A binder for this site on an S1 RNA binding domain-containing protein from Actinomycetes has to handle two kinds of chemistry at once. Exposed aromatic rings sit among acidic and basic side chains, many of them on loops, so covering the greasy parts risks burying a charge without a partner.

Target sequence: MDEYAWPAGPEVPEPEAVRRSWAETVVALPVGSHVGGEVIGRQRFGVFIRVEGISNAVALAEITAMPRGMELPPLGAHVEGTVIDHAHHNHQVKIRLPV

Starting 80-residue minibinder: MSELVRAVLRRLRRRLREAVRELEAEGFPEAARDARRFFSRVEERVREMTSEEEQIELIEALADALRNARTSAANFGFLQ

Predicted complex (target, then binder):
Amino acid sequence: MDEYAWPAGPEVPEPEAVRRSWAETVVALPVGSHVGGEVIGRQRFGVFIRVEGISNAVALAEITAMPRGMELPPLGAHVEGTVIDHAHHNHQVKIRLPV
Amino acid sequence: MSELVRAVLRRLRRRLREAVRELEAEGFPEAARDARRFFSRVEERVREMTSEEEQIELIEALADALRNARTSAANFGFLQ
Repeated sequence: MDEYAWPAGPEVPEPEAVRRSWAETVVALPVGSHVGGEVIGRQRFGVFIRVEGISNAVALAEITAMPRGMELPPLGAHVEGTVIDHAHHNHQVKIRLPV
Repeated sequence: MSELVRAVLRRLRRRLREAVRELEAEGFPEAARDARRFFSRVEERVREMTSEEEQIELIEALADALRNARTSAANFGFLQ
């Protein structure tokens, strides 16, 4: 069953920690860089990802940044993609998922 | 696009306008701009879909995201 959920649980970084680390996250994940991580949230508009290898970094892969017709990765899945933007107002890395 | 999908989209757009006004008034113009851009991208995707059920599900998820933008800003909400 493909479950939909907002990010929740002990593996999800606290929002304040994400905010405090944001400058480091941007430096570590420039636009065009490759990134991997675990799906920690799943909504019909995209998946939220706990970025591996970087403390307190969260990314969003919107359905519009996925190949058309691709099924949303399930919760807990490992995904890899490319950084396409930084949303500074909510400290969120935007990524594109490959074919 | 069915009349049902059009009606639900009109409702979503009205809620978006209200939320954007509130965000701007509260001093969050970047969040308001990103909300407008995000909804524009996904609305275009809705128009390209052929399944009424999938269209409605996506629109309802957007409505939920919009409602949560103000209540879950610190909890990885889409808009914060």

All structures and outcomes here were computed, and none was checked by experiment. Each round mutated the working design, meaning the best binder so far, and mutations were carried forward only where stated.

## Round 1

Glutamate 30 went to arginine, phenylalanine 38 to tyrosine and glutamate 57 to serine. On helix 2, Glu30 had grazed target His89 and Phe38 had rested against target Phe45 and Glu62. On helix 3, Glu57 had formed a salt bridge with target Arg44.

Together, these mutations were predicted to impair binding severely. No reliable pose emerged, so the cause stayed unclear.

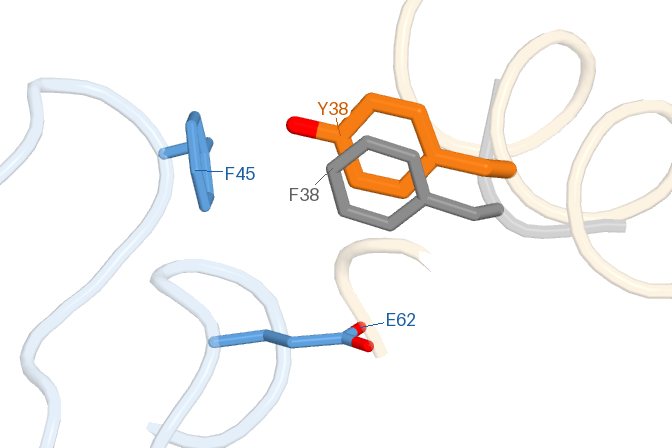
Phenylalanine 38 to tyrosine, overlaid on the earlier pose near target Phe45 and Glu62, with the old side chain gray, the new one orange and target residues blue. In every panel, a dashed line is a polar contact in that particular model; some don't hold up in repeat predictions, and the text doesn't count them.

## Round 2

Phenylalanine 38 to tyrosine returned, alongside glutamate 57 to aspartate and asparagine 68 to glutamate. Asn68, on helix 3, had leaned on target Trp6.

The computed binding outlook was strongly negative, again without a dependable pose. The shared tyrosine was a suspect, since a buried hydroxyl needs a partner, but it was never tested alone.

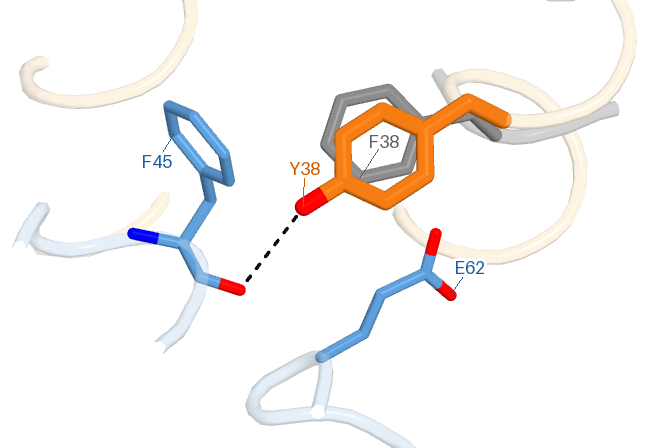
Phenylalanine 38 to tyrosine, with target Phe45 and Glu62.

## Round 3

Asparagine 68 to tyrosine came alone, replacing a residue that had touched only target Trp6.

The predicted binding verdict was highly favorable, and this became the working design. The ring lay against target Trp6, Phe45 and Phe48, and the tyrosine hydrogen-bonded to target Gln92. The pose shifted, pairing binder Asp34 with target Lys94 and parting binder Glu57 from target Arg44. The aromatic patch probably preferred a less polar neighbor than an amide.

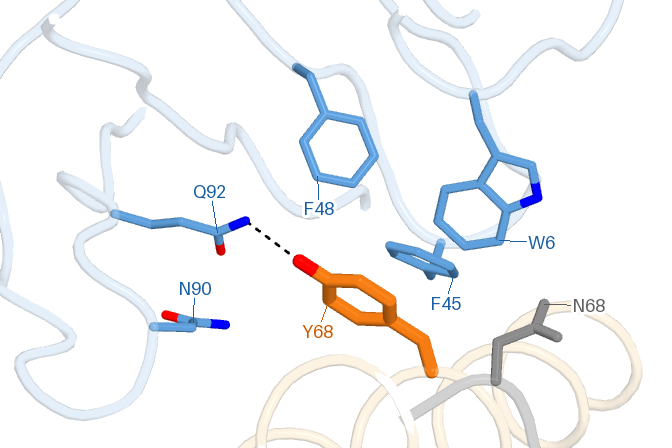
Asparagine 68 to tyrosine near target Trp6, Phe45, Phe48 and Gln92, with the old binder overlaid on the new pose.

## Round 4

Tyrosine 68 to valine put a small, branched side chain where the ring had met that aromatic patch.

Predicted affinity was roughly level with the working design, which kept tyrosine. Valine touched only target Trp6, suggesting that hydrophobic character here mattered more than the ring's reach or hydrogen bond.

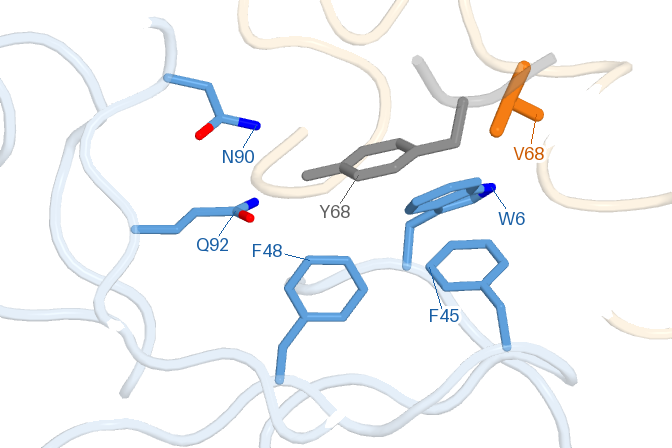
Tyrosine 68 to valine, with target Trp6, Phe45, Phe48 and Gln92.

## Round 5

Alanine 31 went to leucine, arginine 37 to glutamine and phenylalanine 76 to leucine. On helix 2, Ala31 had contacted target His89 and Arg37 had paired with target Asp85. Phe76, in the binder's tail loop, had brushed target His91.

For this binder, the set was modelled as about binding-neutral. In a shifted pose, Leu31 still met target His89 while the other two made no lasting contact, so the salt bridge looked dispensable.

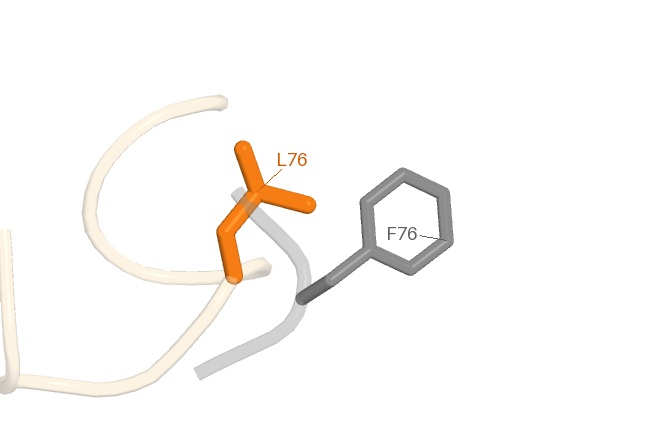
Phenylalanine 76 to leucine, with the old binder overlaid on the new pose and no target residue near enough to draw.

## Round 6

Glutamate 60 to aspartate shortened a helix 3 side chain that had been salt-bridged to target Arg44.

The mutation had essentially no predicted effect on binding. Aspartate hardly reached the arginine, so that pairing was probably worth little, as is common when water competes for both charges.

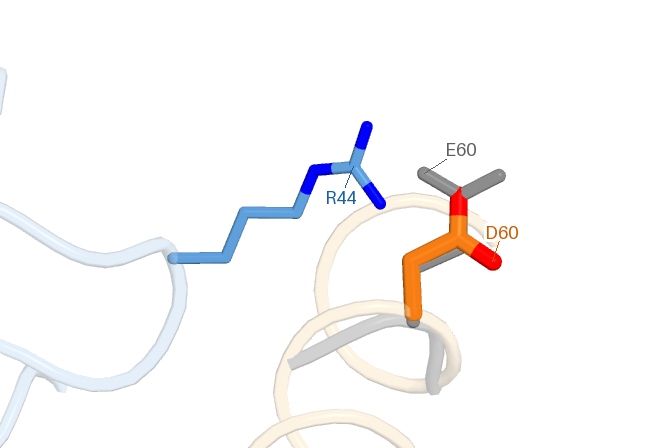
Glutamate 60 to aspartate, with target Arg44.

## Round 7

Alanine 61 went to arginine, phenylalanine 78 to glutamate and leucine 79 to glutamate. Ala61, on helix 3, had sat against target Arg44 and Phe45. In the tail, Phe78 had lacked a steady partner and Leu79 had covered target Pro7 and Val12.

The modelled binding outlook was much poorer, and the pose moved. Arg61 contacted target Arg44 and Ile63, hydrogen-bonding to the former's backbone. Glu78 skimmed target His89, and Glu79 held nothing. Crowding at 61 and lost hydrophobic contact at 79 were both plausible causes.

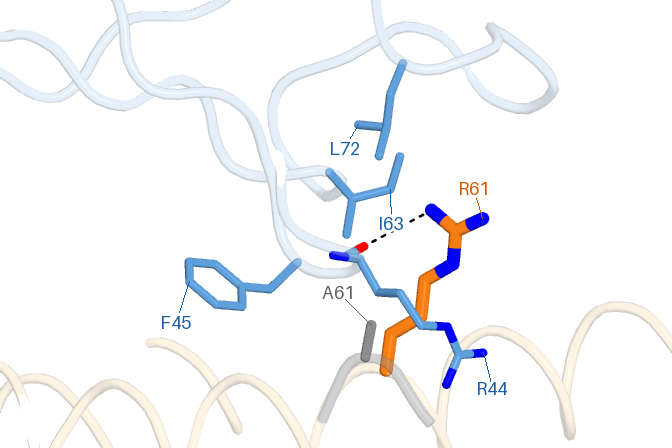
Alanine 61 to arginine, with target Arg44, Phe45 and Ile63.

## Round 8

Glutamate 30 went to asparagine, aspartate 64 to methionine and glutamine 80 to isoleucine. Binder Glu30 had hydrogen-bonded to the backbone of target His89, Asp64 on helix 3 had lain against target Arg44 and Phe45, and the terminal Gln80 had grazed target Trp6.

The computed verdict on binding was highly unfavorable. Without a trustworthy pose, there were no contacts to explain it.

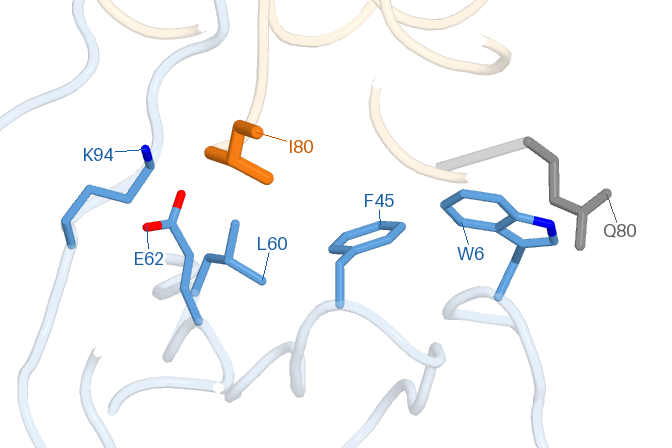
Glutamine 80 to isoleucine, overlaid on the earlier pose with target Trp6, Phe45, Glu62 and Lys94.

## Round 9

Alanine 61 to leucine enlarged the side chain facing target Arg44 and Phe45.

Afterward, the binder showed a large predicted loss in affinity relative to the working design. Leucine added contact with target Ile63, but binder Leu58, Glu60 and Leu79 lost their respective links to target Ile63, Arg44 and Pro7. Bulk here probably wedged the surfaces apart, which would also fit the arginine variant.

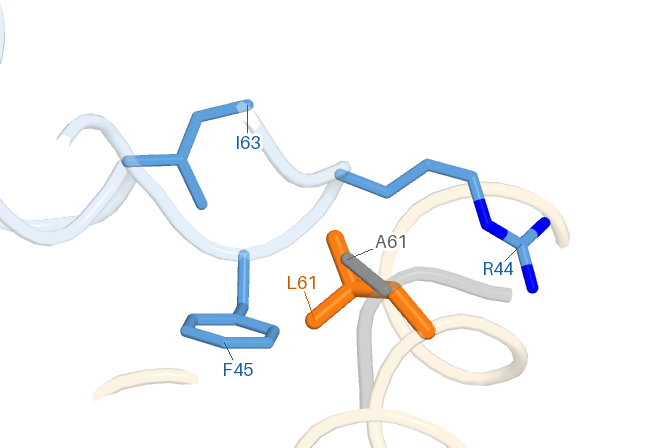
Alanine 61 to leucine, with target Arg44, Phe45 and Ile63.

## Round 10

Arginine 41 went to lysine, valine 42 to arginine and leucine 58 to alanine. On helix 2, Arg41 had paired with target Glu62 and touched target Thr64, which binder Val42 just reached. Leu58, on helix 3, had covered target Ile63.

The combination was expected to hinder binding greatly, and it gave no credible pose. Lost hydrophobic packing or the bulky new arginine could have been responsible.

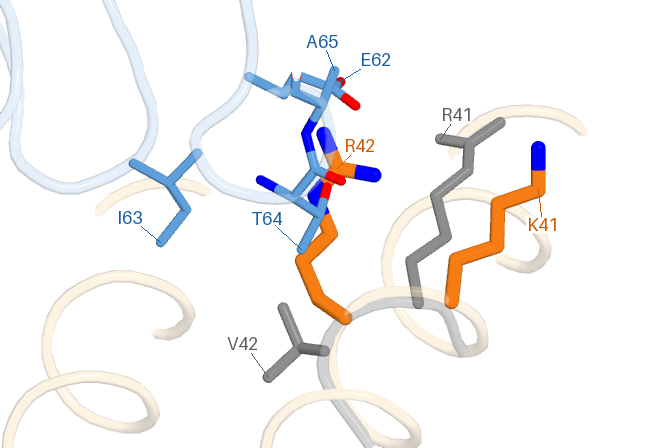
Arginine 41 to lysine and valine 42 to arginine, overlaid on the earlier pose near target Glu62, Ile63 and Thr64.

## Round 11

Aspartate 34 went to leucine, arginine 45 to histidine and serine 72 to glutamine. On helix 2, Asp34 had touched target His89 and paired with target Lys94, while Arg45 had hydrogen-bonded to the target backbone at Ile63, Thr64 and Met66. Ser72, on helix 3, had brushed target Asn90.

These mutations sharply impaired predicted binding. Leu34 met target Ala87 instead, His45 stayed against target Thr64 and Arg68 without the backbone bonds, and binder Gln72 remained marginal. Losing either polar anchor could have accounted for the drop.

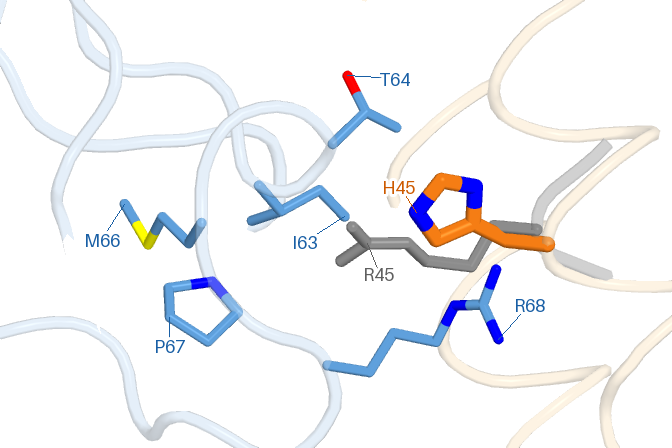
Arginine 45 to histidine, with target Ile63, Thr64, Met66 and Arg68.

## Round 12

Valine 8 went to tyrosine, aspartate 34 to glutamate and glycine 77 to phenylalanine. Val8, on helix 1, had made no steady target contact, Asp34 had held target Lys94, and Gly77 in the tail had skimmed target Asn90.

The predicted binding outlook was negative. In a shifted pose, binder Tyr8 stayed off the target and the backbone of Phe77 hydrogen-bonded to target Asn90. Glu34 kept target His89 but lost the salt bridge, hinting that length mattered as well as charge.

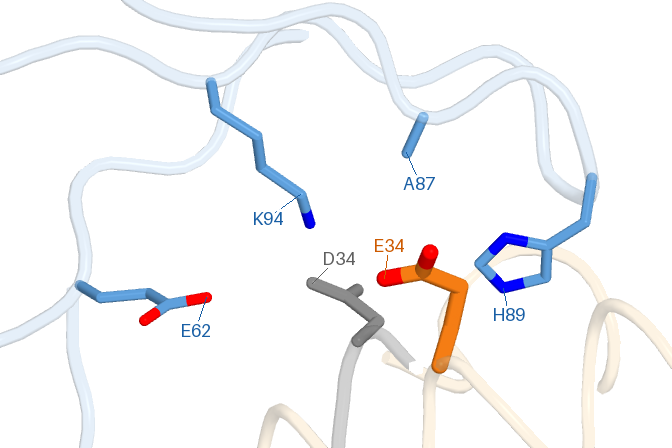
Aspartate 34 to glutamate, with target Glu62, His89 and Lys94.

## Round 13

Isoleucine 56 went to leucine, leucine 66 to isoleucine and leucine 79 to tyrosine. The first two, on helix 3, had no lasting target contact, while Leu79 had rested on target Pro7 and Val12.

The modelled binding verdict was favorable, and all three entered the working design. Tyr79 kept both partners and added target Pro15, while the other two stayed off the target. Aromatic rings sit well against prolines, making tyrosine a plausible contributor, though its effect was not isolated.

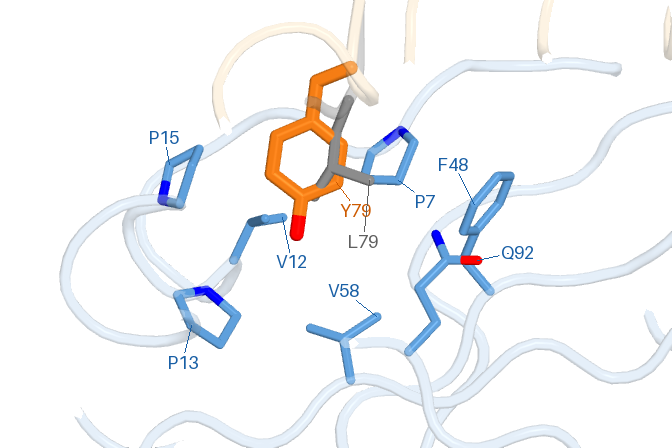
Leucine 79 to tyrosine, with target Pro7, Val12 and Pro15.

## Round 14

Phenylalanine 38 to arginine replaced a ring that had been lying against target Phe45, Glu62 and Ile63.

After this mutation, computed affinity fell below that of the working design. Arginine formed a salt bridge with target Glu62, but gave up both hydrophobic partners and approached the positive charge of target Lys94. The ion pair apparently did not repay those costs.

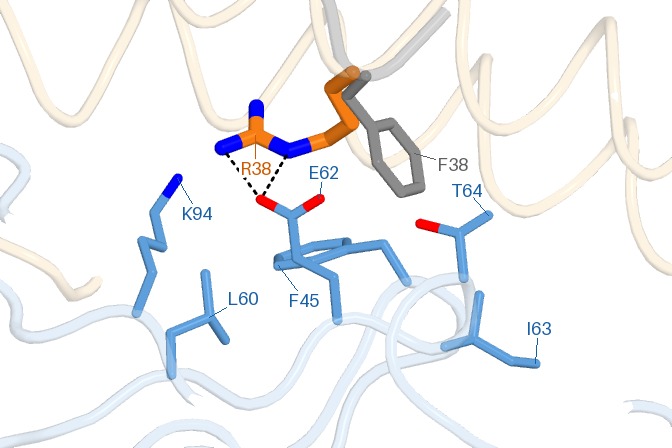
Phenylalanine 38 to arginine, with target Phe45, Glu62, Ile63 and Lys94.

## Round 15

Alanine 31 to arginine changed a helix 2 residue that had sat against target His89.

For this binder, the mutation was predicted to hinder binding badly. Arginine touched the same histidine and the pose moved, but the contacts offered no clear explanation. Since leucine had been tolerated in round 5, charge or extra length may have been the trouble.

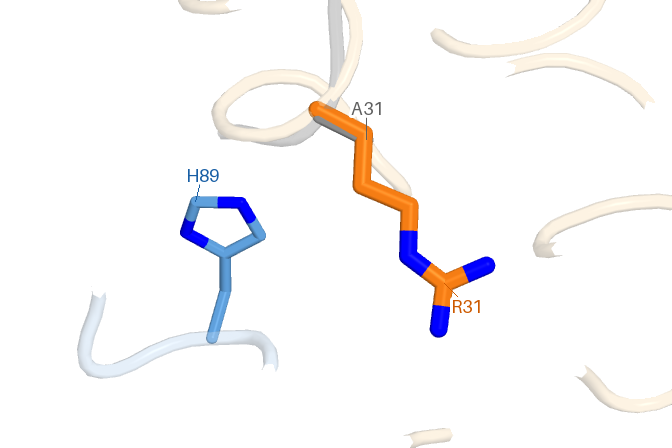
Alanine 31 to arginine, with target His89.

## Round 16

Arginine 41 to lysine now came alone. The arginine had paired with target Glu62, touched target Thr64 and stood near target Lys94.

In this binder, the swap left predicted binding about unchanged. Lysine kept the first two contacts and avoided the like charge. This suggested that the other mutations had driven the result in round 10.

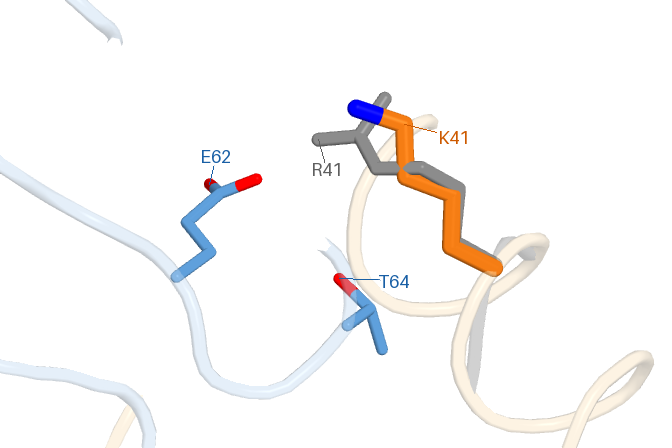
Arginine 41 to lysine, with target Glu62 and Thr64.

## Round 17

Aspartate 34 to tyrosine replaced the acid that had bridged to target Lys94, beside target His89 and Glu62.

The computed binding outlook was strongly negative. Tyrosine hydrogen-bonded to target Glu62 and Lys94, but the salt bridge was gone and binder Ala61 lost target Phe45. As with leucine and glutamate, the result pointed to a preference for a short acid here.

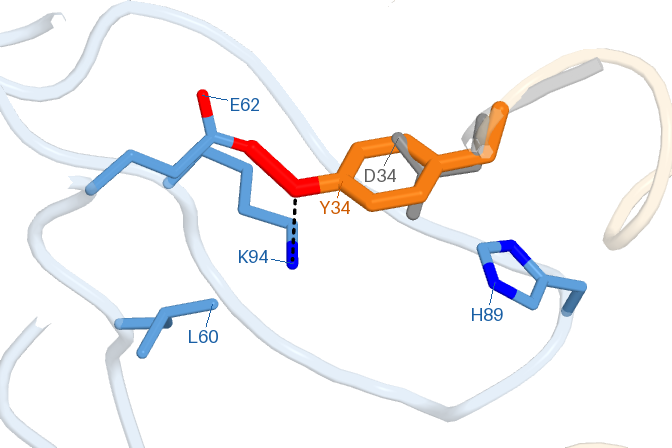
Aspartate 34 to tyrosine, with target Glu62, His89 and Lys94.

## Round 18

Valine 42 went to isoleucine, tyrosine 68 to aspartate and phenylalanine 76 to glycine. Val42 had grazed target Thr64, Tyr68 had covered the target's aromatic patch, and Phe76 had by now settled against target Pro15 and Glu16.

The predicted binding verdict was very unfavorable. Ile42 rested on target Thr64, but Asp68 scarcely reached target Trp6 and Gly76 only brushed target Asn90. Removing two rings and putting a charge beside the aromatic patch probably outweighed the added contact.

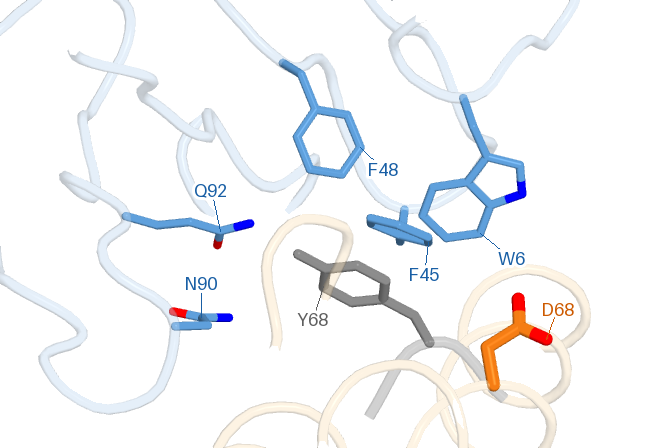
Tyrosine 68 to aspartate, with target Trp6, Phe45, Phe48 and Gln92.

## Round 19

Arginine 41 to glutamate reversed the charge of the residue that had paired with target Glu62, next to target Thr64 and Lys94.

After this mutation, the binder showed a predicted gain in affinity over the working design and replaced it. Glu41 hydrogen-bonded to target Thr64 despite lying near target Glu62. Binder Arg37 took over the salt bridge to that acid, though it also neared target Lys94. The new hydrogen bond and rearranged charges probably explained the gain, since avoiding the like charge had not been enough in round 16.

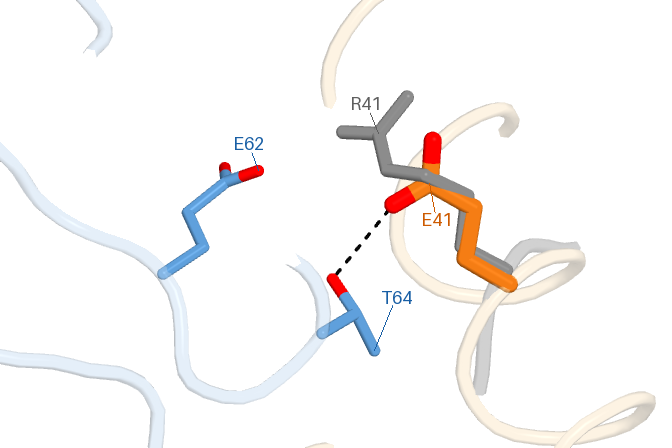
Arginine 41 to glutamate, with target Glu62 and Thr64.

## The resulting design

The round 19 variant was the best overall, with predicted binding far better than the start. It carried Glu41, Leu56, Ile66, Tyr68 and Tyr79.

Final sequence: MSELVRAVLRRLRRRLREAVRELEAEGFPEAARDARRFFSEVEERVREMTSEEEQLELIEALADAIRYARTSAANFGFYQ

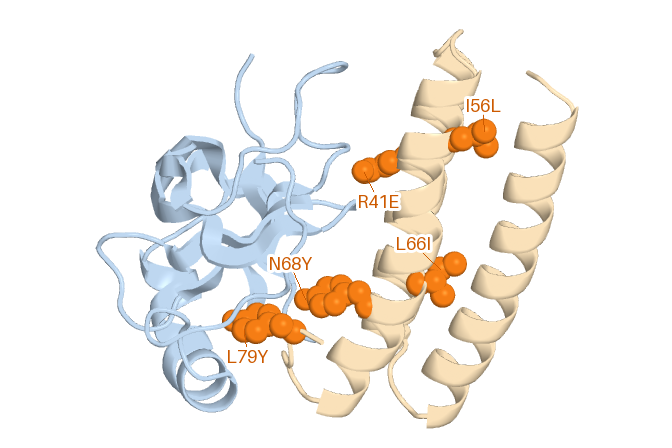
The final complex, with the target pale blue, the binder pale orange and side chains that differ from the start as orange spheres.

## What this target wants

The predictions favored hydrophobic cover for the target's aromatic patch. Tyrosine at binder position 68 reached target Trp6, Phe45 and Phe48, although valine did about as well. They also favored phenylalanine at binder position 38 against target Phe45 and Ile63 and, less certainly, tyrosine at 79 over target Pro7 and Val12.

Around that core, the preferred binder had aspartate at 34 for target Lys94 and glutamate at 41 for target Thr64, with Arg37 available for target Glu62. Binder Arg45 held the backbone of a target loop, though it was never mutated alone.

The predictions argued against bulk at binder position 61, arginine at 31 or 38 and replacement of Asp34. Acids at 68 or 79 and tyrosine at 38 also fared poorly, but were seen only in combinations. A new salt bridge or hydrogen bond tended not to pay when it cost existing hydrophobic packing.